The target is the Mll0646 protein from Gammaproteobacteria: MRIRNLFILLIGVVSMNVHAQTQALSKDEAIIRSNIQSFSAMADQGAFEYLGRLFAPQVTVDYTSLFGGEAAPVDRTDLMKQWAAFLPGFDATYHDLSNLRVDVNRNSASASADITASHWLGDDGFWAVSGNYEFTLQKSGDNWVITSVKLNSQSESGSRDILGEAPKNAEQNLSTEQSELVKL

The starting design is a 72-residue minibinder: MKKRKLTEKEKEWRKEGAELFVEIAEKALEEYKKNGEKISSSDRFGLQMMLKISSNFYGNERAKELLEEYFN

The site is largely helical. The binder's first helix lies against target Phe48, Glu49 and the stretch from Asp78 to Phe86, while its second meets a hydrophobic patch that includes target Phe67, Phe86, Trp127 and Leu163. All structures and binding effects described here come from a model that predicts structures, not from experiments. Each round is compared with the parent, the best design up to that point.

What does A18V+Y58E do to the starting design?

Prediction: binding is much stronger, and this becomes the parent. Binder Val18 only grazes target Ala85, as alanine did, and Glu58 gives up the tyrosine's packing and backbone hydrogen bond there. The pose shifts, bringing the binder's opening loop against target Ala47 and Phe48. The local contacts do not explain the gain, and neither replacement can be credited alone.

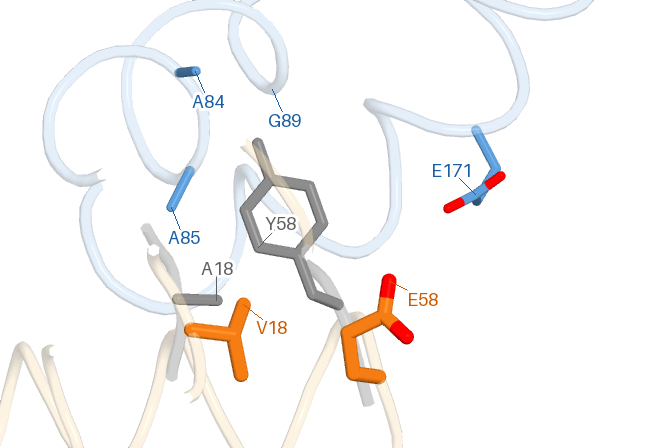
Y58E and A18V near target Ala84, Ala85, Gly89 and Glu171, with old side chains gray, new ones orange and target residues blue. Dashes in these pictures mark polar contacts in a single prediction; some don't hold up in repeat predictions, and the text doesn't count them.

How does G46H+M49V fare in the second helix?

Prediction: the pair is very harmful, so the parent stays. Binder Met49 had rested on target Phe67 and Leu163, with binder Gly46 just brushing Phe67; the variant cannot be placed reliably. Valine may lack the reach, or histidine may need too much room.

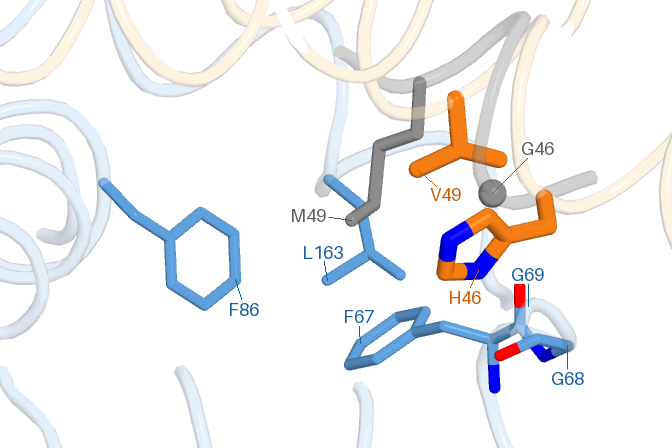
M49V and G46H, overlaid on the parent's pose, near target Phe67, Phe86 and Leu163.

What about adding positive charge with S41K+M49R?

Prediction: binding is far weaker, with no dependable pose. Binder Ser41 had no lasting target contact, so suspicion falls on Arg49, which would bring a charge against hydrophobic target Phe67 and Leu163. The pairing leaves that unproven.

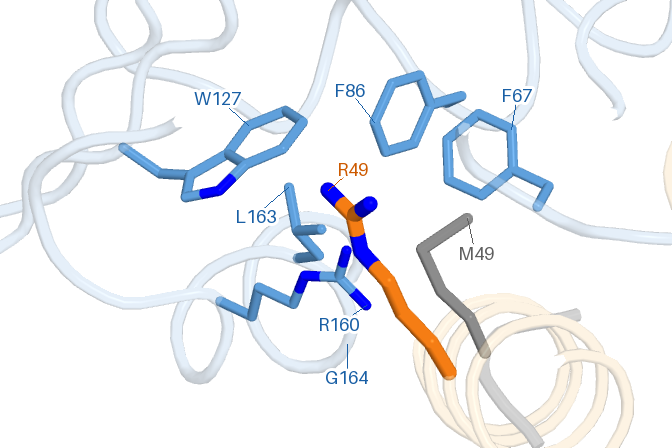
M49R, overlaid on the parent's pose, near target Phe67, Phe86, Trp127 and Leu163.

What happens with K52L, a turn further along the helix?

Prediction: the replacement is helpful and joins the parent. Binder Lys52 lay against target Gly164, whereas Leu52 meets Leu163 in a shifted pose. An uncharged, oily side chain plausibly suits this edge of the hydrophobic patch better.

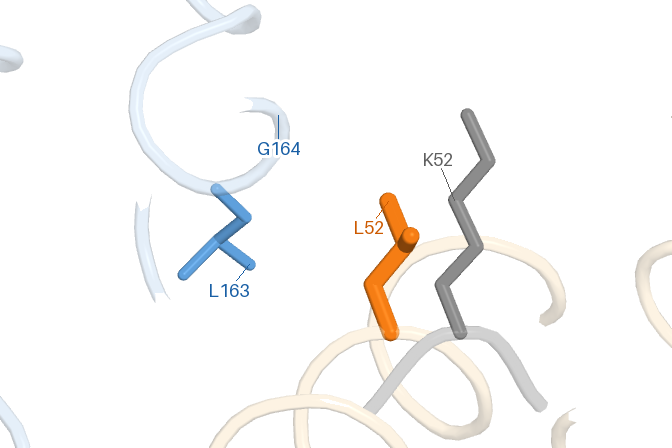
K52L beside target Leu163 and Gly164.

How does the design respond to K5R+F45L?

Prediction: binding weakens greatly. Binder Phe45 nestled among target Leu66, Phe67, Trp127 and Arg160, but leucine hardly reaches even Arg160. Binder Arg5 also loses the lysine's contacts with target Glu177 and Glu180. Losing the broad aromatic ring is a likely cause, though both replacements may contribute.

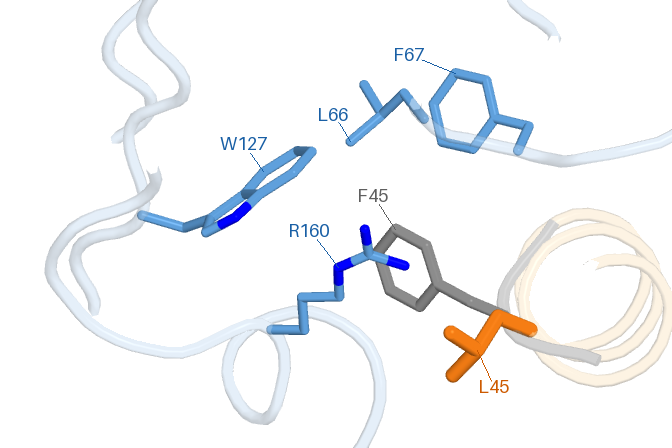
F45L with target Leu66, Phe67, Trp127 and Arg160.

What does L20Y do in the first helix?

Prediction: it is harmful. Binder Leu20 touched target Asp78 and Lys81; tyrosine contacts Gln82 instead, and the pose moves. The larger ring may fit this spot less comfortably than a compact aliphatic side chain.

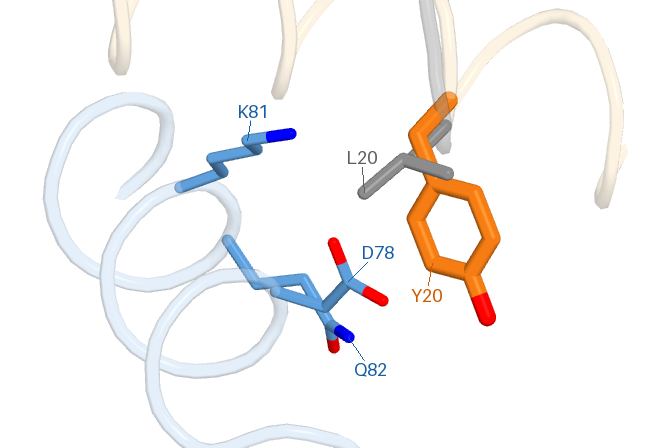
L20Y with target Asp78, Lys81 and Gln82.

Where does L6M+W13H lead?

Prediction: binding is much weaker. Binder Leu6 and Trp13 both leaned on target Phe48, with the tryptophan also covering Glu49, Met80 and Lys81. The variant adopts a different pose, with Met6 by target Asp161 and Glu165, and His13 hydrogen bonding to target Asn169. The original hydrophobic pair probably helps anchor this end of the binder.

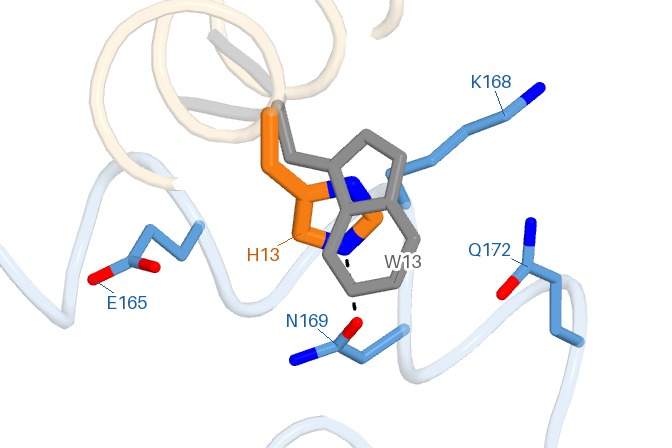
W13H, with the parent overlaid on the new pose, near target Glu165, Lys168 and Asn169.

What is the effect of E10I+F45Y?

Prediction: together they are very harmful. Binder Glu10 hydrogen bonded to the backbone of target Phe48 and Glu49; isoleucine touches Phe48 and Leu174, but its side chain cannot form such bonds. In the shifted pose, binder Tyr45 retains only target Arg160 from the phenylalanine's pocket. Either loss could matter.

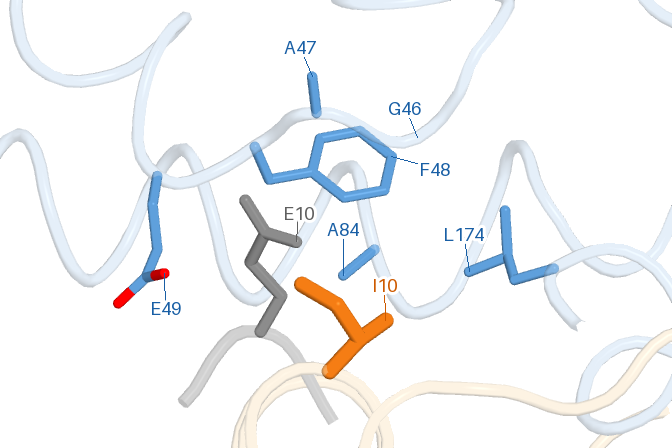
E10I near target Ala47, Phe48, Glu49 and Leu174.

And E10D, which keeps the charge on a shorter side chain?

Prediction: binding is far weaker. Binder Asp10 keeps the hydrogen bond to target Glu49's backbone but loses the one to Phe48, and binder Thr7 stops bonding to Glu49. Glutamate's reach seems to matter here, even though it sits close to the like charge of target Glu49.

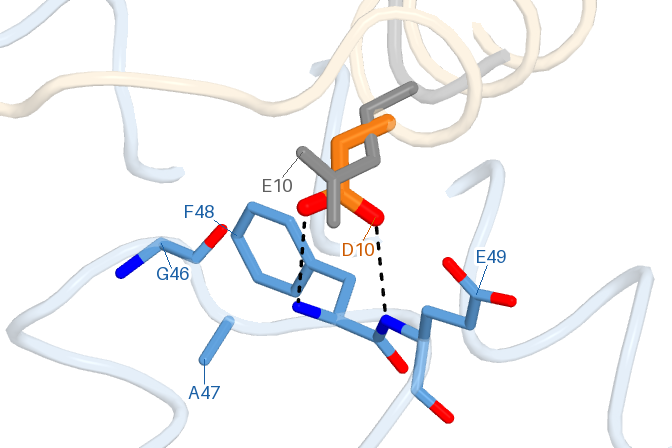
E10D with target Gly46, Ala47, Phe48 and Glu49.

What comes of introducing aromatic rings with L20F+M49Y?

Prediction: the combination is strongly harmful. No trustworthy pose remains, where binder Leu20 had met target Asp78 and Lys81, and binder Met49 had fitted among target Phe67, Phe86, Trp127 and Leu163. Every pair that has replaced Met49 has ended this way, suggesting a need for its flexible, nonpolar chain.

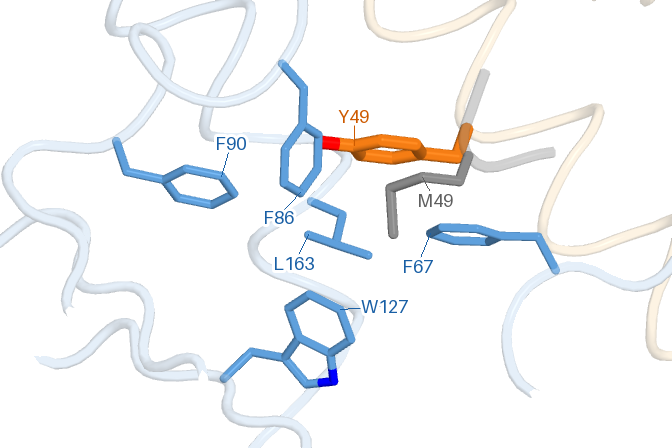
M49Y among target Phe67, Phe86, Phe90, Trp127 and Leu163.

What if N56G removes a side chain from the second helix?

Prediction: binding becomes much weaker. Binder Asn56 hydrogen bonded to the backbone of target Leu163 and rested on Pro167, while glycine only skims Pro167. Besides losing those contacts, glycine may loosen the helix.

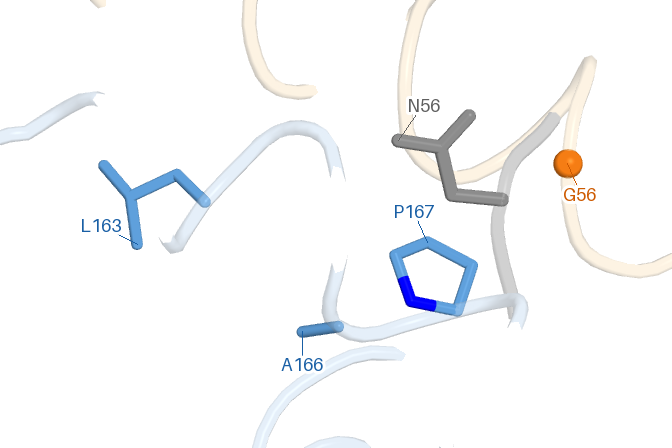
N56G beside target Leu163, Ala166 and Pro167.

How does R14M play out?

Prediction: it is very harmful. Binder Met14 keeps the arginine's contacts with target Ala84 and Leu174 and adds Pro88 and Ala170. Elsewhere, however, binder Phe21, Phe45 and Leu52 lose target Phe86, Trp127 and Leu163, respectively. Extra local packing apparently fails to repay those losses in the hydrophobic patch.

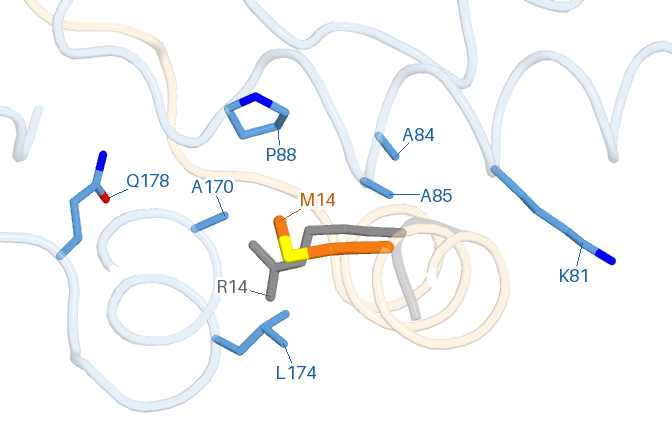
R14M near target Ala84, Pro88, Ala170 and Leu174.

What does G46D do on its own?

Prediction: binding is far weaker. Binder Asp46 presses on target Phe67, which glycine scarcely touched. The pose shifts, and binder Asp43 loses its hydrogen bond to target Gly69. A charged group probably fits poorly in this tight, nonpolar space, and crowding would also fit the earlier result with histidine.

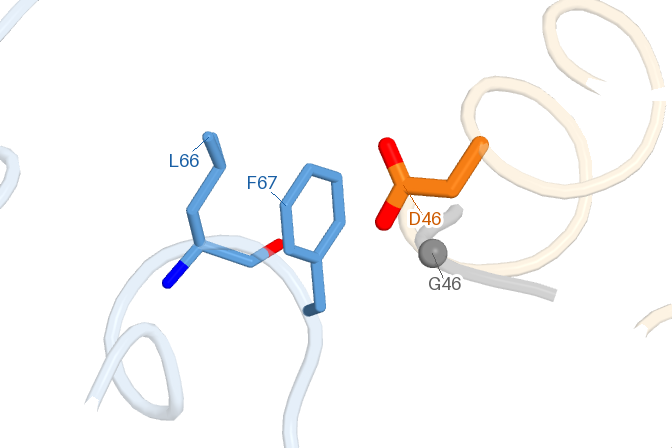
G46D beside target Leu66 and Phe67.

What about D43H+F57L, at opposite ends of the second helix?

Prediction: the pair is harmful. Binder His43 touches target Gly68 and Gly69 without the aspartate's hydrogen bond. Binder Phe57 lay against target Gly89, Phe90, Leu163 and Ala170, but in the shifted pose leucine meets only Pro167. Both ends change their hold, so the blame cannot be divided.

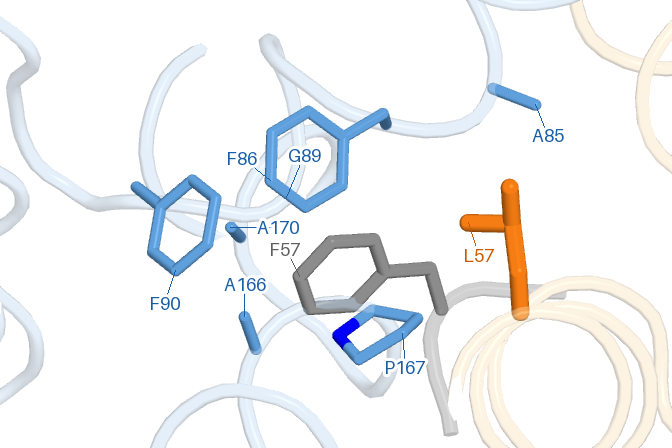
F57L near target Gly89, Phe90, Pro167 and Ala170.

How does another pairing, F57L+E58P, turn out?

Prediction: binding is much weaker. The pose shifts and both new residues lie against target Glu171, with binder position 57 again out of the phenylalanine's pocket. Binder Glu58 had only brushed target Leu174, so any added cost of proline may come from distorting the helix.

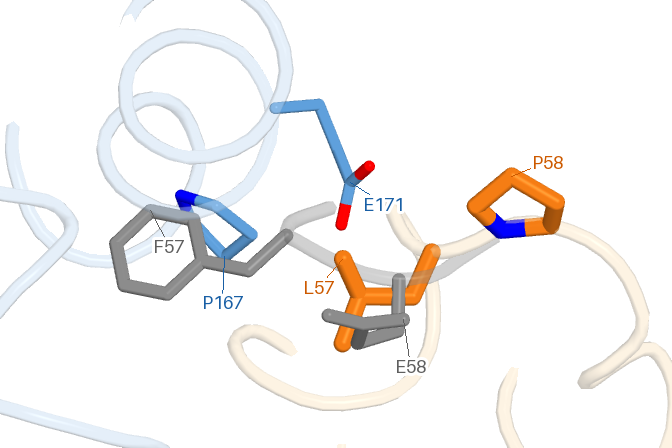
F57L and E58P, with the parent overlaid on the new pose, near target Pro167 and Glu171.

What follows from F45L+N56F?

Prediction: these replacements are very harmful, leaving no reliable placement. They remove both the binder ring that met target Phe67 and Trp127 and the amide that bonded to target Leu163. Each position has figured in an earlier loss, so either could be responsible.

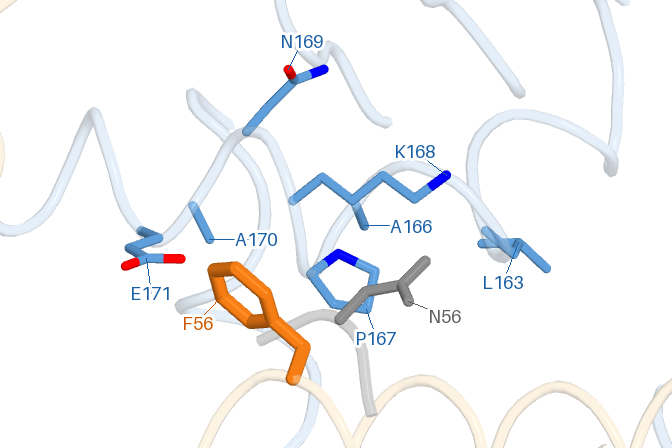
N56F near target Leu163, Ala166 and Pro167.

What does R4Y+E31K change?

Prediction: binding is stronger, and both replacements pass into the parent. Binder Arg4 touched target Gln45 and Ala47 and hydrogen bonded to the backbone of target Gly46; tyrosine instead lies against target Gln45 and Gly46. Binder position 31 has no lasting contact before or after. The ring may suit this surface, but an indirect effect of the charge reversal cannot be excluded.

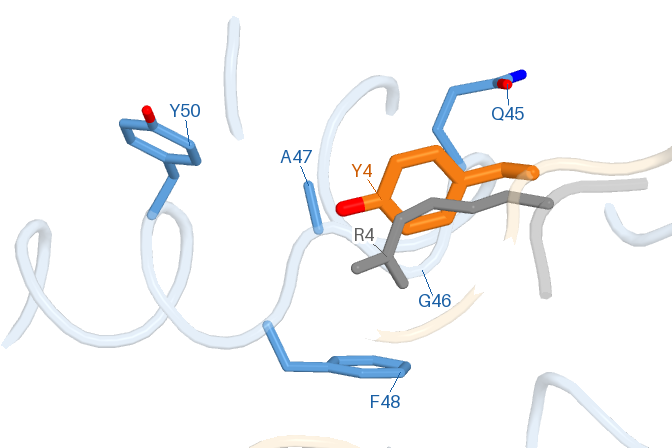
R4Y near target Gln45, Gly46 and Ala47.

How does L20I, a change in branching, compare?

Prediction: binding is essentially unchanged, so the replacement is harmless but is not kept. Binder Ile20 preserves leucine's contacts with target Asp78 and Lys81 and adds Gln82. Tyrosine reached Gln82 while losing the others, which suggests that staying on Asp78 and Lys81 matters more.

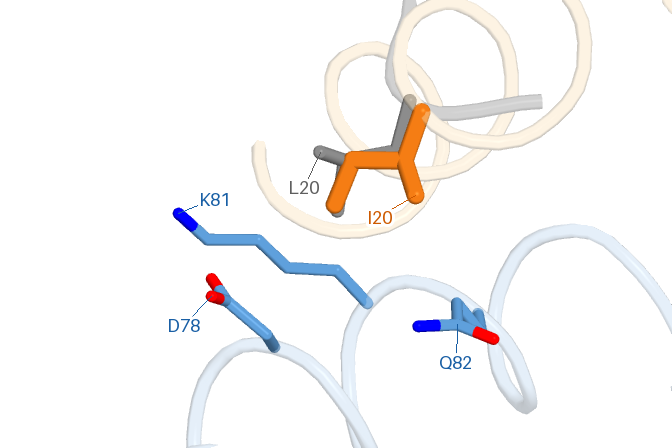
L20I with target Asp78, Lys81 and Gln82.

The best design overall carries R4Y+A18V+E31K+K52L+Y58E. Its predicted binding is much stronger than that of the starting design, and its interface is modelled with confidence.

Its sequence is: MKKYKLTEKEKEWRKEGVELFVEIAEKALEKYKKNGEKISSSDRFGLQMMLLISSNFEGNERAKELLEEYFN

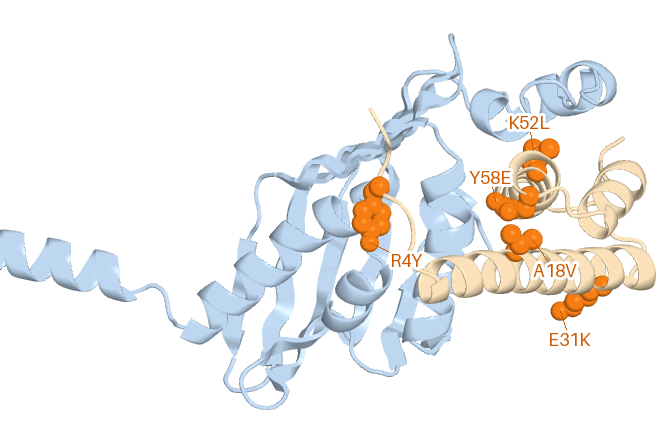
The final complex, with the target pale blue, the binder pale orange and side chains that differ from the start as orange spheres.

So what does this target want? Around target Phe48 and Glu49, the predictions favor binder Glu10, long enough to hydrogen bond to the backbone, flanked by hydrophobic Leu6 and Trp13. Further along the binder, they prefer arginine to methionine at 14, and leucine or isoleucine to an aromatic ring at 20. Tyr4, Val18, Lys31 and Glu58 arrive in favorable pairs, so their individual worth is unknown.

On the target's hydrophobic patch, the predictions favor a binder helix with phenylalanine at 45 and 57, flexible methionine at 49 and leucine at 52, although only the last of these is tested alone. They also prefer tiny glycine at binder position 46 and asparagine at 56, even though the asparagine rests on target Ala166 in the final model without its earlier hydrogen bond. They argue against putting charge on target Phe67, shrinking the binder's aromatic anchors, shortening Glu10, or gaining local contacts at the expense of the hydrophobic patch.